# Reshaping an antibody against a Pseudovibrio carrier domain-containing protein

Our target is a carrier domain-containing protein from Pseudovibrio: MTYSQAIRSFICDELTTDVSADEIPEDYDLLASGVLDSLALVRLIAWLGETFSLPINEMDLAPEDFLSVKAIDDFILKHEQKAVA

Our starting antibody Fv, numbered sequentially along each chain: VH: EVQLQESGPSLVKPSQTLSLTCSVTGDSVTSAGWSWIRKFPGNKLEYMGYIIPNGNAYYHPSLKSRISITRDTSKNQYYLQLNSVTTEDTATYYCARVNLYYWGQGTSVTVSS VL: DIVLTQSPATLSVTPGDSVSLSCRASQSISDDVHWYQQKSHESPRLLIKYASTLLSGIPSRFSGSGSGTDFTLSINSVETEDFGMYFCQQDYLAHLTFGGGTKLEIK

Predicted structure:
Amino acid sequence: MTYSQAIRSFICDELTTDVSADEIPEDYDLLASGVLDSLALVRLIAWLGETFSLPINEMDLAPEDFLSVKAIDDFILKHEQKAVA
Amino acid sequence: EVQLQESGPSLVKPSQTLSLTCSVTGDSVTSAGWSWIRKFPGNKLEYMGYIIPNGNAYYHPSLKSRISITRDTSKNQYYLQLNSVTTEDTATYYCARVNLYYWGQGTSVTVSS
Amino acid sequence: DIVLTQSPATLSVTPGDSVSLSCRASQSISDDVHWYQQKSHESPRLLIKYASTLLSGIPSRFSGSGSGTDFTLSINSVETEDFGMYFCQQDYLAHLTFGGGTKLEIK
């Protein structure tokens, strides 16, 4: 898990104040916990596109891509690997 | 292929600022995250922090008051600054892509009077 | 921070021996452990990610296992090029940490 600190910082700074960034387990379910409602998900996707220069409008996005810190990290890395290959 | 090379001084005096450069080829400093890691005498590794594509940097809390990671996109380089060094900062410093698959060779830095 | 404790600190073997290197975490970290080899005068080399996934180009004599707090790197029939340092690393929480390392050396 590569971008863990950046992802956790966004969640705690922009989406909720109820959890500590350092203490979110990588597999903590962000959707089931209520951290990601529909507005938060839109904000997260916009942040990912801007922050990591990802072509969000051209990508197939699925809810499972964003269920946890680990899933979000995998999503970023998957698209970075394509850019390098 | 992605390649990284550290450069900078091998000797720094206590209280000075350690400044290192990582030159990246085969990838862009703006298309991925890039990190600094150091290995102390005795083989202890410490992850210091990283910079992400938008230019924001993230640091280990123990270093947050003294560390800065920046980049120059026109040179395809990124940098480590570590302020107010002590002999405890003597280490081999590595730059690495944030996925820790691609590493530089490492550069040895001694902090001594 | 999550502490990773590697044991033994040094392992002396003859080429052809099979060995196991231990990494123990101070709390459960699921399978979020990665293994590195560092030979003398070289940078670290990633061998295994997520406890058991062998990277492309790494010899099949290397394998990893474990989940939770106890993780193992195994080398089946050590070859002369395998001597060096081995580190485990976790990134389960915000702050990435490395284990103290195991030195694999020729007997």
């Amino acid at each position: 898990m590569t971008y863990s600190q950046a992802i956790r910082s966004f969640i705690c700074d922009e989406l909720t104040t109820d959890v500590s960034a350092d203490e979110i387990p990588e597999d903590y379910d962000l959707l089931a916990s209520g951290v990601l409602d529909s507005l938060a998900l839109v904000r997260l996707i916009a942040w990912l596109g801007e922050t990591f220069s990802l072509p969000i409008n051209e990508m197939d996005l699925a809810p499972e891509d964003f269920l946890s810190v680990k899933a979000i990290d995998d999503f970023i890395l998957k698209h970075e690997q394509k850019a390098v290959a | 292929e992605v390649q990284l090379q550290e450069s900078g001084p091998s000797l720094v005096k206590p209280s000075q600022t350690l400044s290192l450069t990582c030159s990246v080829t085969g990838d862009s400093v703006t298309s991925a995250g890039w990190s600094w890691i150091r290995k102390f005498p005795g083989n202890k590794l410490e992850y210091m922090g990283y910079i992400i594509p938008n230019g924001n940097a993230y640091y280990h809390p123990s270093l947050k008051s003294r560390i800065s990671i920046t980049r120059d996109t026109s040179k395809n380089q990124y940098y480590l600054q570590l302020n107010s060094v002590t002999t405890e900062d003597t280490a081999t410093y590595y730059c690495a892509r944030v996925n820790l698959y691609y590493w530089g060779q490492g550069t040895s830095v001694t902090v001594s009077s | 921070d999550i502490v990773l404790t590697q044991s033994p600190a040094t392992l002396s073997v003859t080429p052809g021996d099979s060995v196991s290197l231990s990494c123990r975490a101070s709390q459960s970290i699921s399978d979020d452990v990665h293994w590195y080899q560092q030979k003398s005068h070289e940078s670290p080399r990633l061998l295994i990610k997520y406890a058991s996934t062998l990277l492309s180009g790494i010899p099949s004599r290397f394998s990893g296992s474990g989940s939770g707090t106890d993780f193992t790197l195994s080398i089946n029939s050590v070859e002369t090029e395998d001597f060096g340092m081995y580190f485990c690393q976790q990134d389960y929480l915000a702050h990435l940490t490395f284990g103290g390392g195991t030195k694999l050396e020729i007997k």

Everything we say about binding, structures and outcomes alike, comes from computational prediction rather than measurement.

## Round 1: alanine in place of heavy-chain Gly33, asparagine in place of heavy-chain Tyr59, tryptophan in place of light-chain Ala94

These swaps are predicted to be severely damaging. In the parent, our running best, Gly33 and Tyr59 hydrogen-bond through their backbones to target Tyr3 and Gln5, while Ala94 rests against target Asp22. The variant has no reliable placement, so crowding by the larger residues is only a guess.

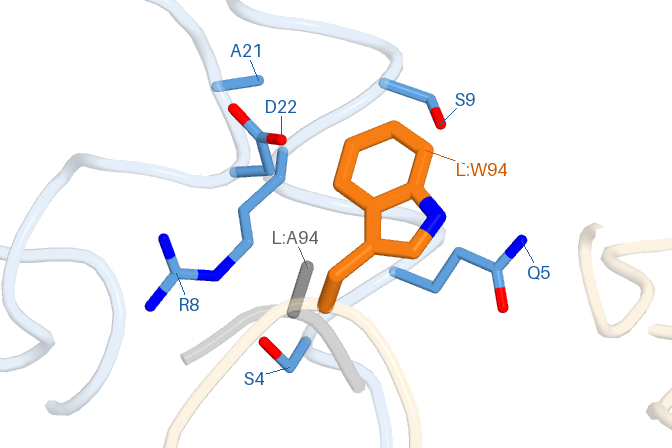
Tryptophan in place of light-chain Ala94 near target Gln5 and Asp22, with the old side chain gray, the new orange and the target blue. The close-ups each come from a single predicted structure, whose polar contacts are dashed; some don't hold up in repeat predictions, and the text doesn't count them.

## Round 2: leucine in place of heavy-chain Tyr58, phenylalanine in place of light-chain Tyr92, methionine in place of light-chain Leu93

Predicted affinity decreases. Leucine preserves the packing on target Gln5 and Ala6, and methionine, like its predecessor, only grazes the surface. Phenylalanine keeps target Glu26 but loses Pro25 and the hydrogen bonds to Arg8 and Asp27. The missing hydroxyl may matter, though heavy-chain Tyr50 also loses hydrogen bonds.

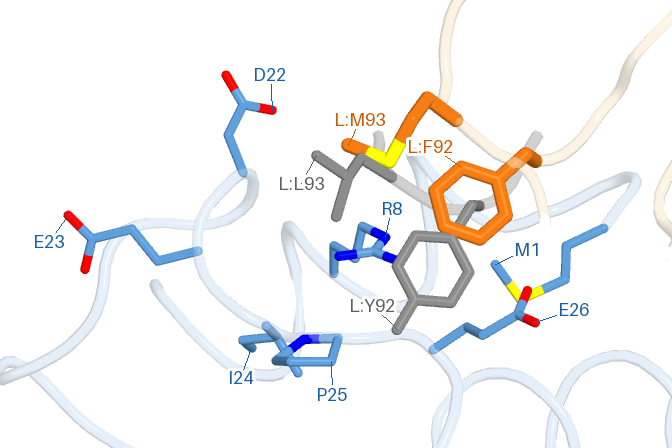
Phenylalanine in place of light-chain Tyr92 and methionine in place of Leu93, with target Arg8, Asp22 and Glu26.

## Round 3: glycine in place of heavy-chain Pro53, phenylalanine in place of light-chain Leu93, glycine in place of light-chain Ala94

This combination is expected to hurt. Phenylalanine gains packing on target Arg8, but the glycines give up contact with target Phe52 and Asp22. Gly53 bonds to the target's Thr51 backbone as neighbouring Asn54 lets go. Glycine may leave these loops too flexible.

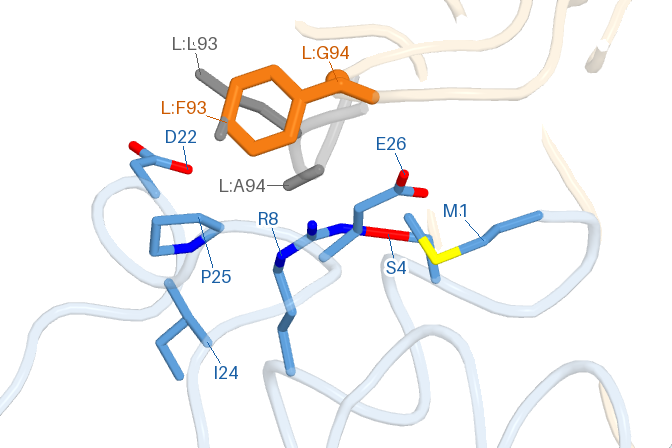
Phenylalanine in place of light-chain Leu93 and glycine in place of Ala94, with target Arg8 and Asp22.

## Round 4: aspartate in place of heavy-chain Asn99, tyrosine in place of light-chain His95

Here predicted affinity increases, and both swaps enter the parent. Tyrosine retains histidine's hydrogen bond to target Asp22 and adds packing there and on Gln5, plausibly through its larger ring. Aspartate merely brushes target Thr2 and Gln81, but we cannot separate the two contributions.

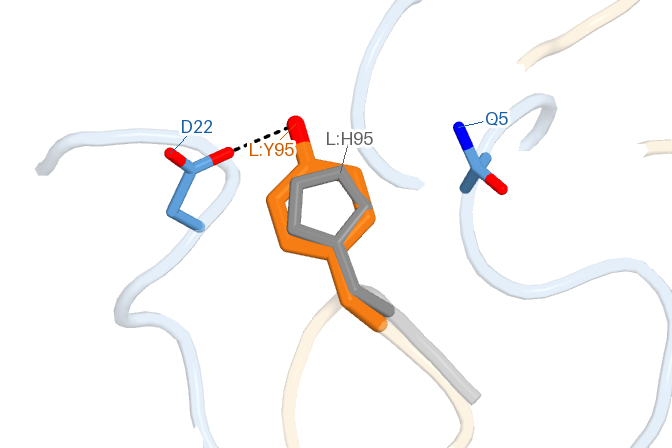
Tyrosine in place of light-chain His95, with target Gln5 and Asp22.

## Round 5: leucine in place of heavy-chain Ile52, leucine in place of light-chain Val33

The pair is predicted to be advantageous, and we carry both forward. Leu52 covers the same largely hydrophobic patch, target Tyr3, Thr51 and Phe52, while position 33 stays off the interface. Nearby, heavy-chain Tyr58 gains target Ser9, and light-chain Tyr50 trades packing on target Lys70 for a hydrogen bond. Perhaps the overall fit adjusts.

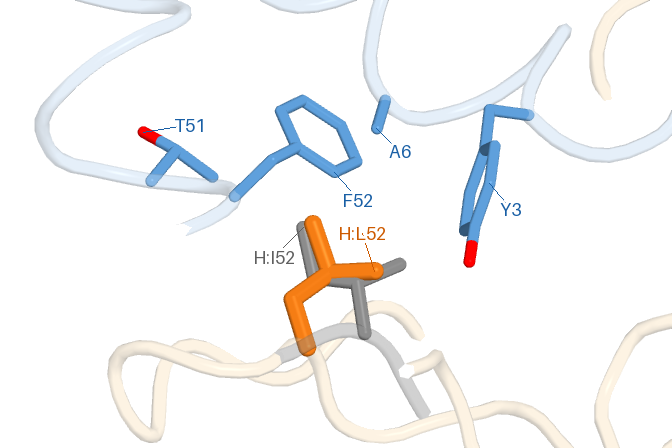
Leucine in place of heavy-chain Ile52, with target Tyr3, Thr51 and Phe52.

## Round 6: histidine in place of heavy-chain Val98, phenylalanine in place of light-chain Asp32

Predicted affinity falls sharply, so the parent stays. Val98 lies against target Thr2 and Tyr3, where a bigger, polar ring may not fit. Replacing Asp32 removes a like charge near target Glu26, yet the variant finds no dependable binding position.

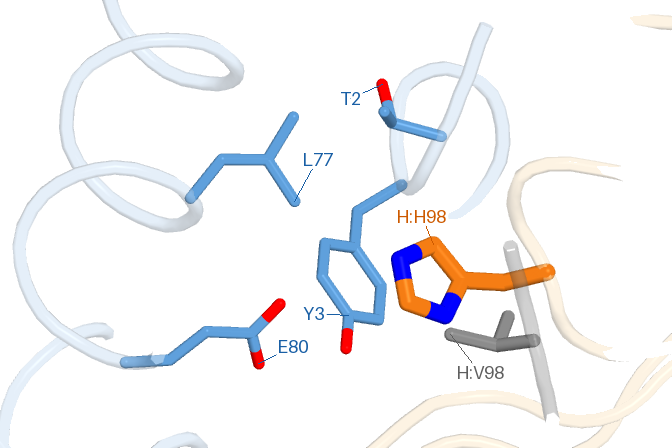
Histidine in place of heavy-chain Val98, with target Thr2 and Tyr3.

## Round 7: tryptophan in place of heavy-chain Ser31, glutamine in place of light-chain Tyr95

These swaps are expected to hurt badly. Serine skims target Glu80, and tryptophan, for all its bulk, adds only glancing contacts with Lys82 and Ala83. Glutamine loses tyrosine's packing on target Gln5, and light-chain hydrogen bonds to target Lys70 and Ser4 disappear. That ring may support the surrounding interface.

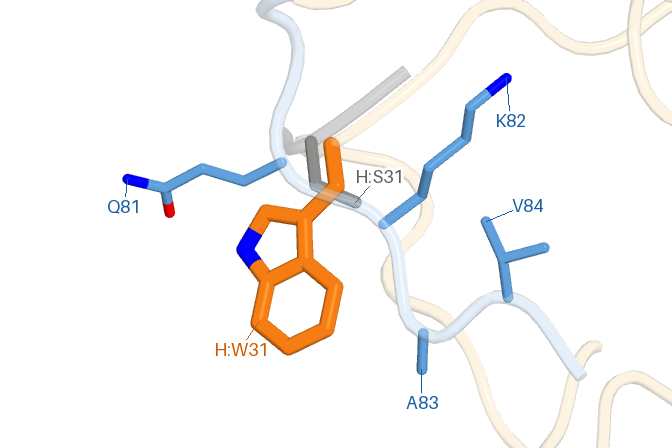
Tryptophan in place of heavy-chain Ser31, with target Lys82 and Ala83.

## Round 8: arginine in place of heavy-chain Pro53, leucine in place of light-chain Asp91

The pair is predicted to weaken binding greatly, and no credible complex emerges. In the parent, proline packs against target Phe52, and Asp91 grips target Met1 through packing and hydrogen bonds. Arginine brings charge to a nonpolar contact, while leucine's side chain cannot hydrogen-bond. Either could be responsible.

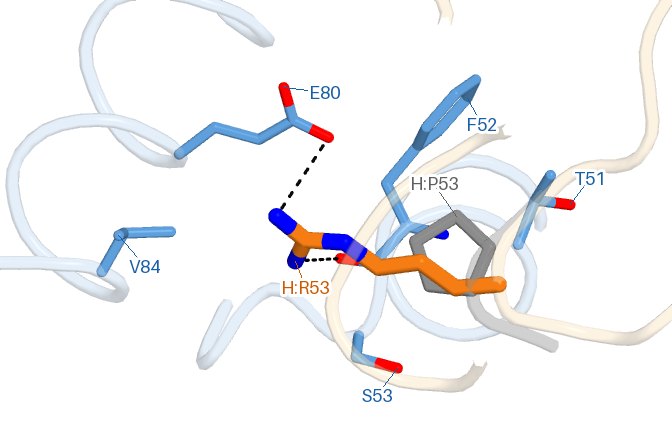
Arginine in place of heavy-chain Pro53, with target Thr51 and Phe52.

## Round 9: valine in place of light-chain Asp32, lysine in place of light-chain Tyr92

The prediction is severely damaging, with no trustworthy placement. Removing an acid and adding a base near target Glu26 sounds attractive. But Tyr92 packs on that glutamate and bonds through its backbone to target Ser4 and Arg8, so shape may count for more than charge here.

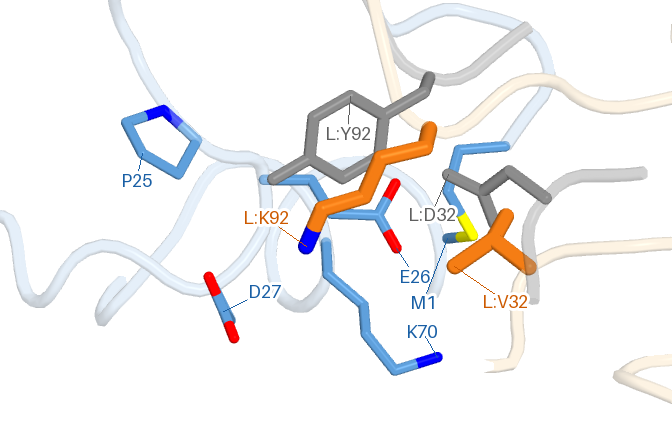
Valine in place of light-chain Asp32 and lysine in place of Tyr92, with target Glu26 and Asp27.

## Round 10: serine in place of heavy-chain Asp27, isoleucine in place of light-chain Asp91

Predicted affinity drops steeply. Position 27 makes no lasting contact either way. Isoleucine still packs on target Met1 but loses both hydrogen bonds, and light-chain bonds to target Ser4 and Lys70 go too. Together with round 8, this suggests position 91 needs a polar anchor.

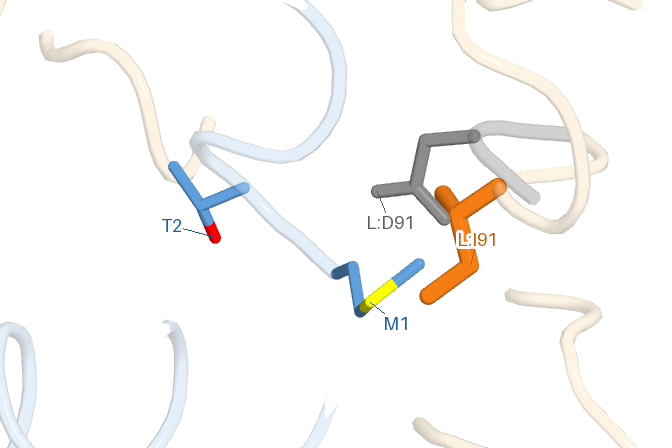
Isoleucine in place of light-chain Asp91, with target Met1 and Thr2.

## Round 11: threonine in place of heavy-chain Ser31, isoleucine in place of heavy-chain Leu52

Conservative as they look, these swaps are expected to hurt greatly. Both positions keep their partners, but the antibody shifts, losing round 5's new contacts with target Ala6, Ser9 and Lys70. That fits a preference for leucine's shape, although threonine could share the blame.

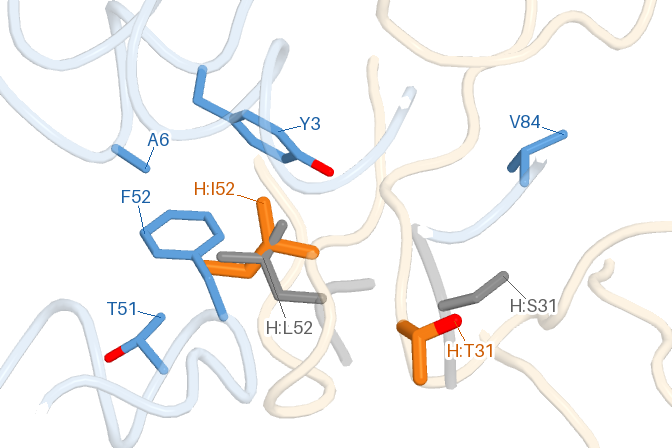
Isoleucine in place of heavy-chain Leu52 and threonine in place of Ser31, with target Tyr3, Thr51 and Phe52.

## Round 12: aspartate in place of heavy-chain Ser31, alanine in place of light-chain Leu93

This pair is predicted to weaken binding. Alanine keeps the backbone bond to target Ser4, and aspartate, like serine, only skims target Glu80. Contacts with target Ser9 and Lys70 vanish elsewhere, but the swapped residues' own contacts offer no explanation.

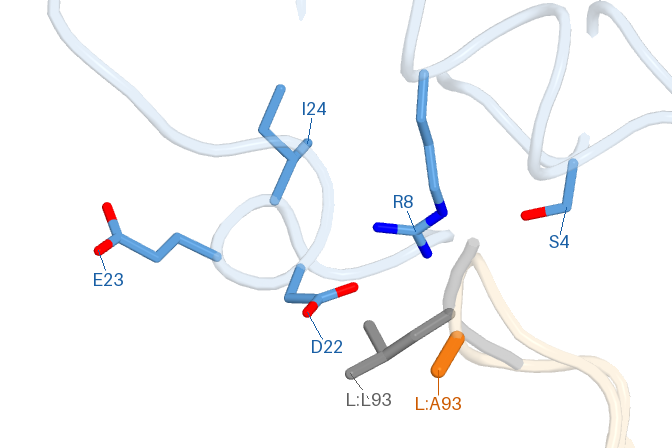
Alanine in place of light-chain Leu93, with target Ser4, Arg8 and Asp22.

## Round 13: aspartate in place of heavy-chain Gly33, leucine in place of heavy-chain Pro53

We see a large decrease in predicted affinity, and no convincing complex. Gly33 brings its backbone against target Tyr3, perhaps leaving no room for a side chain. Leucine could suit target Phe52 chemically, but lacks proline's rigidity.

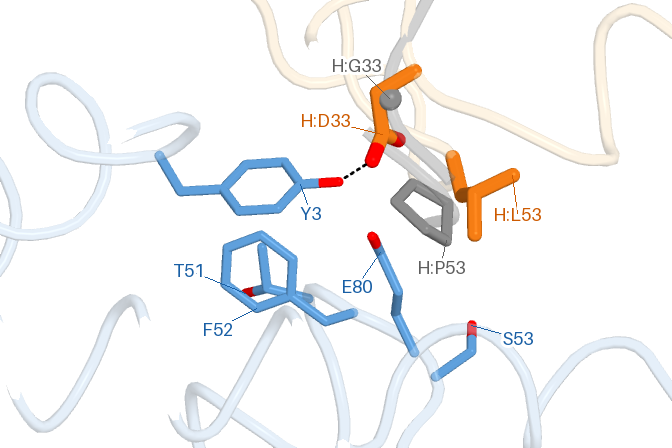
Aspartate in place of heavy-chain Gly33 and leucine in place of Pro53, with target Tyr3 and Phe52.

## Round 14: histidine in place of heavy-chain Tyr50, isoleucine in place of heavy-chain Asn54, tyrosine in place of light-chain Ser30

The trio is predicted to be highly damaging, leaving the binding position uncertain. Tyr50 spans target Tyr3, Gln5 and Ala6 and hydrogen-bonds to the Ala6 backbone, which shorter histidine may not reach. The swaps also alter Asn54, which holds target Thr51, and add bulk near target Glu26.

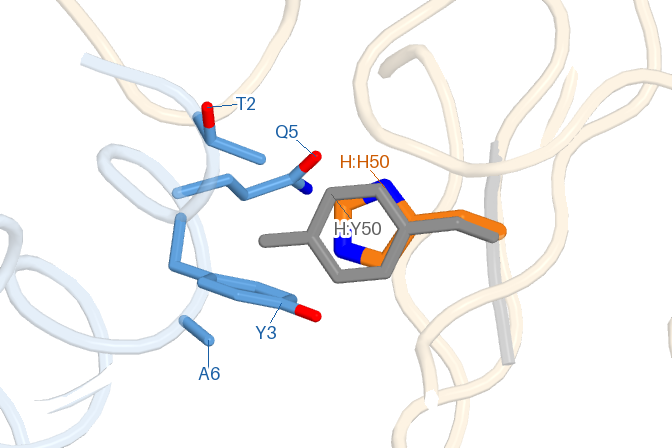
Histidine in place of heavy-chain Tyr50, laid onto the parent's pose, with target Tyr3, Gln5 and Ala6.

## Round 15: isoleucine in place of heavy-chain Ala32, glycine in place of light-chain Ala94

Predicted affinity goes down. Isoleucine turns a faint touch on target Glu80 into packing, but glycine loses alanine's packing on target Gln5, and neighbouring light-chain Leu93 releases target Ser4. As in round 3, alanine's methyl group may be worth keeping.

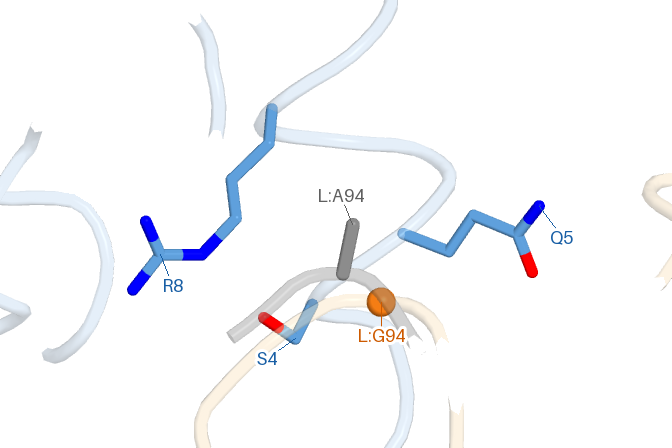
Glycine in place of light-chain Ala94, with target Ser4, Gln5 and Arg8.

## Round 16: asparagine in place of heavy-chain Pro53, leucine in place of heavy-chain Tyr58, tyrosine in place of light-chain Asp31

These swaps are predicted to weaken binding drastically. The antibody docks differently: position 53 leaves target Phe52 for Arg43, and position 58 abandons target Gln5, Ala6 and Ser9 to graze the region around Ile56. Tyr31, replacing an acid near target Glu26, finds no partner. Losing two packing rings may undermine the original arrangement.

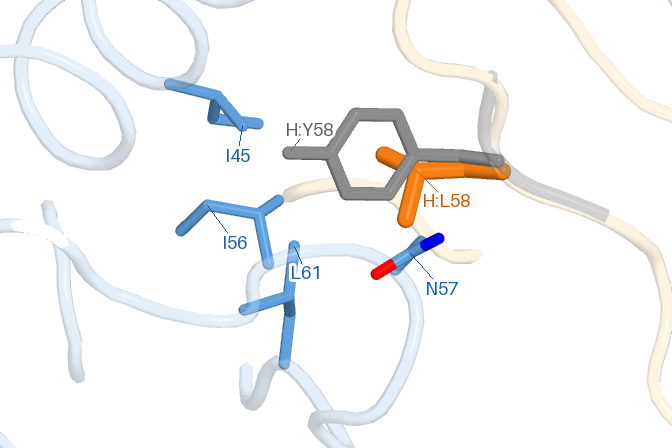
Leucine in place of heavy-chain Tyr58, with the parent laid onto the new pose beside target Ile45, Ile56, Asn57 and Leu61.

## Round 17: valine in place of heavy-chain Ala32, valine in place of light-chain Ile29, tyrosine in place of light-chain Leu93

This combination is expected to help, and all three swaps stay. Val32 packs on target Glu80 and Lys82, where alanine made little contact. Tyr93 keeps the backbone bond to target Ser4 and adds packing on Asp22, while position 29 remains off the interface. Heavy-chain Asn54 also gains a hydrogen bond to target Glu50. Broader coverage plausibly explains the gain.

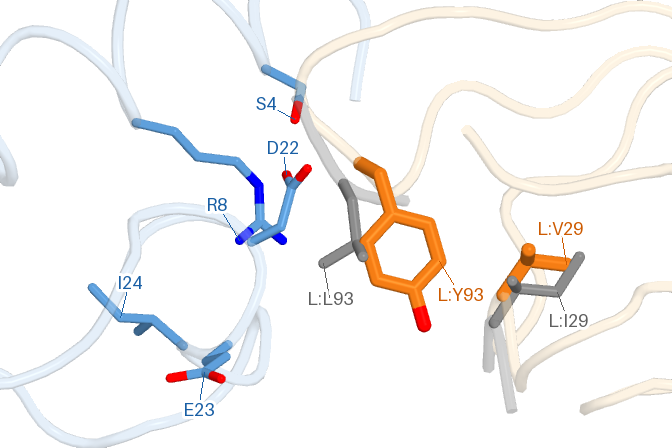
Tyrosine in place of light-chain Leu93 and valine in place of Ile29, with target Ser4 and Asp22.

## What this target wants

Our best design combines rounds 4, 5 and 17, and is predicted to bind far more strongly than the start: VH: EVQLQESGPSLVKPSQTLSLTCSVTGDSVTSVGWSWIRKFPGNKLEYMGYILPNGNAYYHPSLKSRISITRDTSKNQYYLQLNSVTTEDTATYYCARVDLYYWGQGTSVTVSS VL: DIVLTQSPATLSVTPGDSVSLSCRASQSVSDDLHWYQQKSHESPRLLIKYASTLLSGIPSRFSGSGSGTDFTLSINSVETEDFGMYFCQQDYYAYLTFGGGTKLEIK

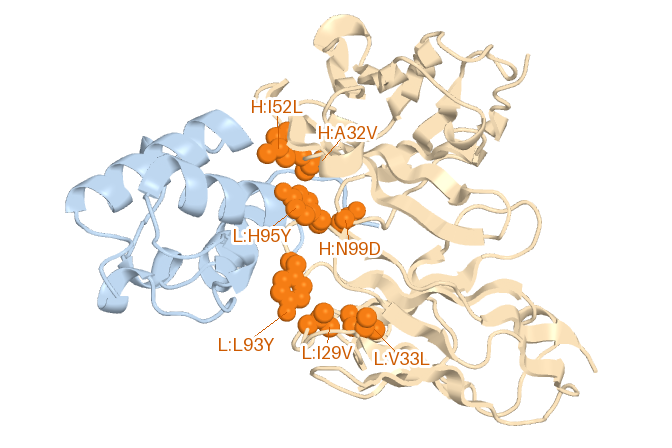
The whole final complex, target pale blue and binder pale orange, with side chains that differ from the start as orange spheres.

No swap was tested alone, so these preferences are inferences. The predictions favor a firm hold on the target's N-terminus: polar light-chain Asp91 at Met1, compact heavy-chain Gly33 and Val98 at Tyr3, and heavy-chain Tyr50 and Tyr58 along Gln5 and Ala6. The light chain completes that hold with tyrosines at 92, 93 and 95 and a small alanine at 94.

At target Thr51 and Phe52, they favor nonpolar heavy-chain Leu52 and rigid Pro53, with Asn54 supplying hydrogen bonds. Near the target's C-terminus, heavy-chain Val32 adds packing, Ser31 bonds to the Gln81 backbone, and Asp99 forms a salt bridge with Lys82.

They argue against enlarging the compact positions, putting glycine at heavy-chain 53 or light-chain 94, and making Asp91 hydrophobic. And be wary of tidying up charges: every variant that removed a light-chain aspartate near target Glu26 is predicted to bind far more weakly.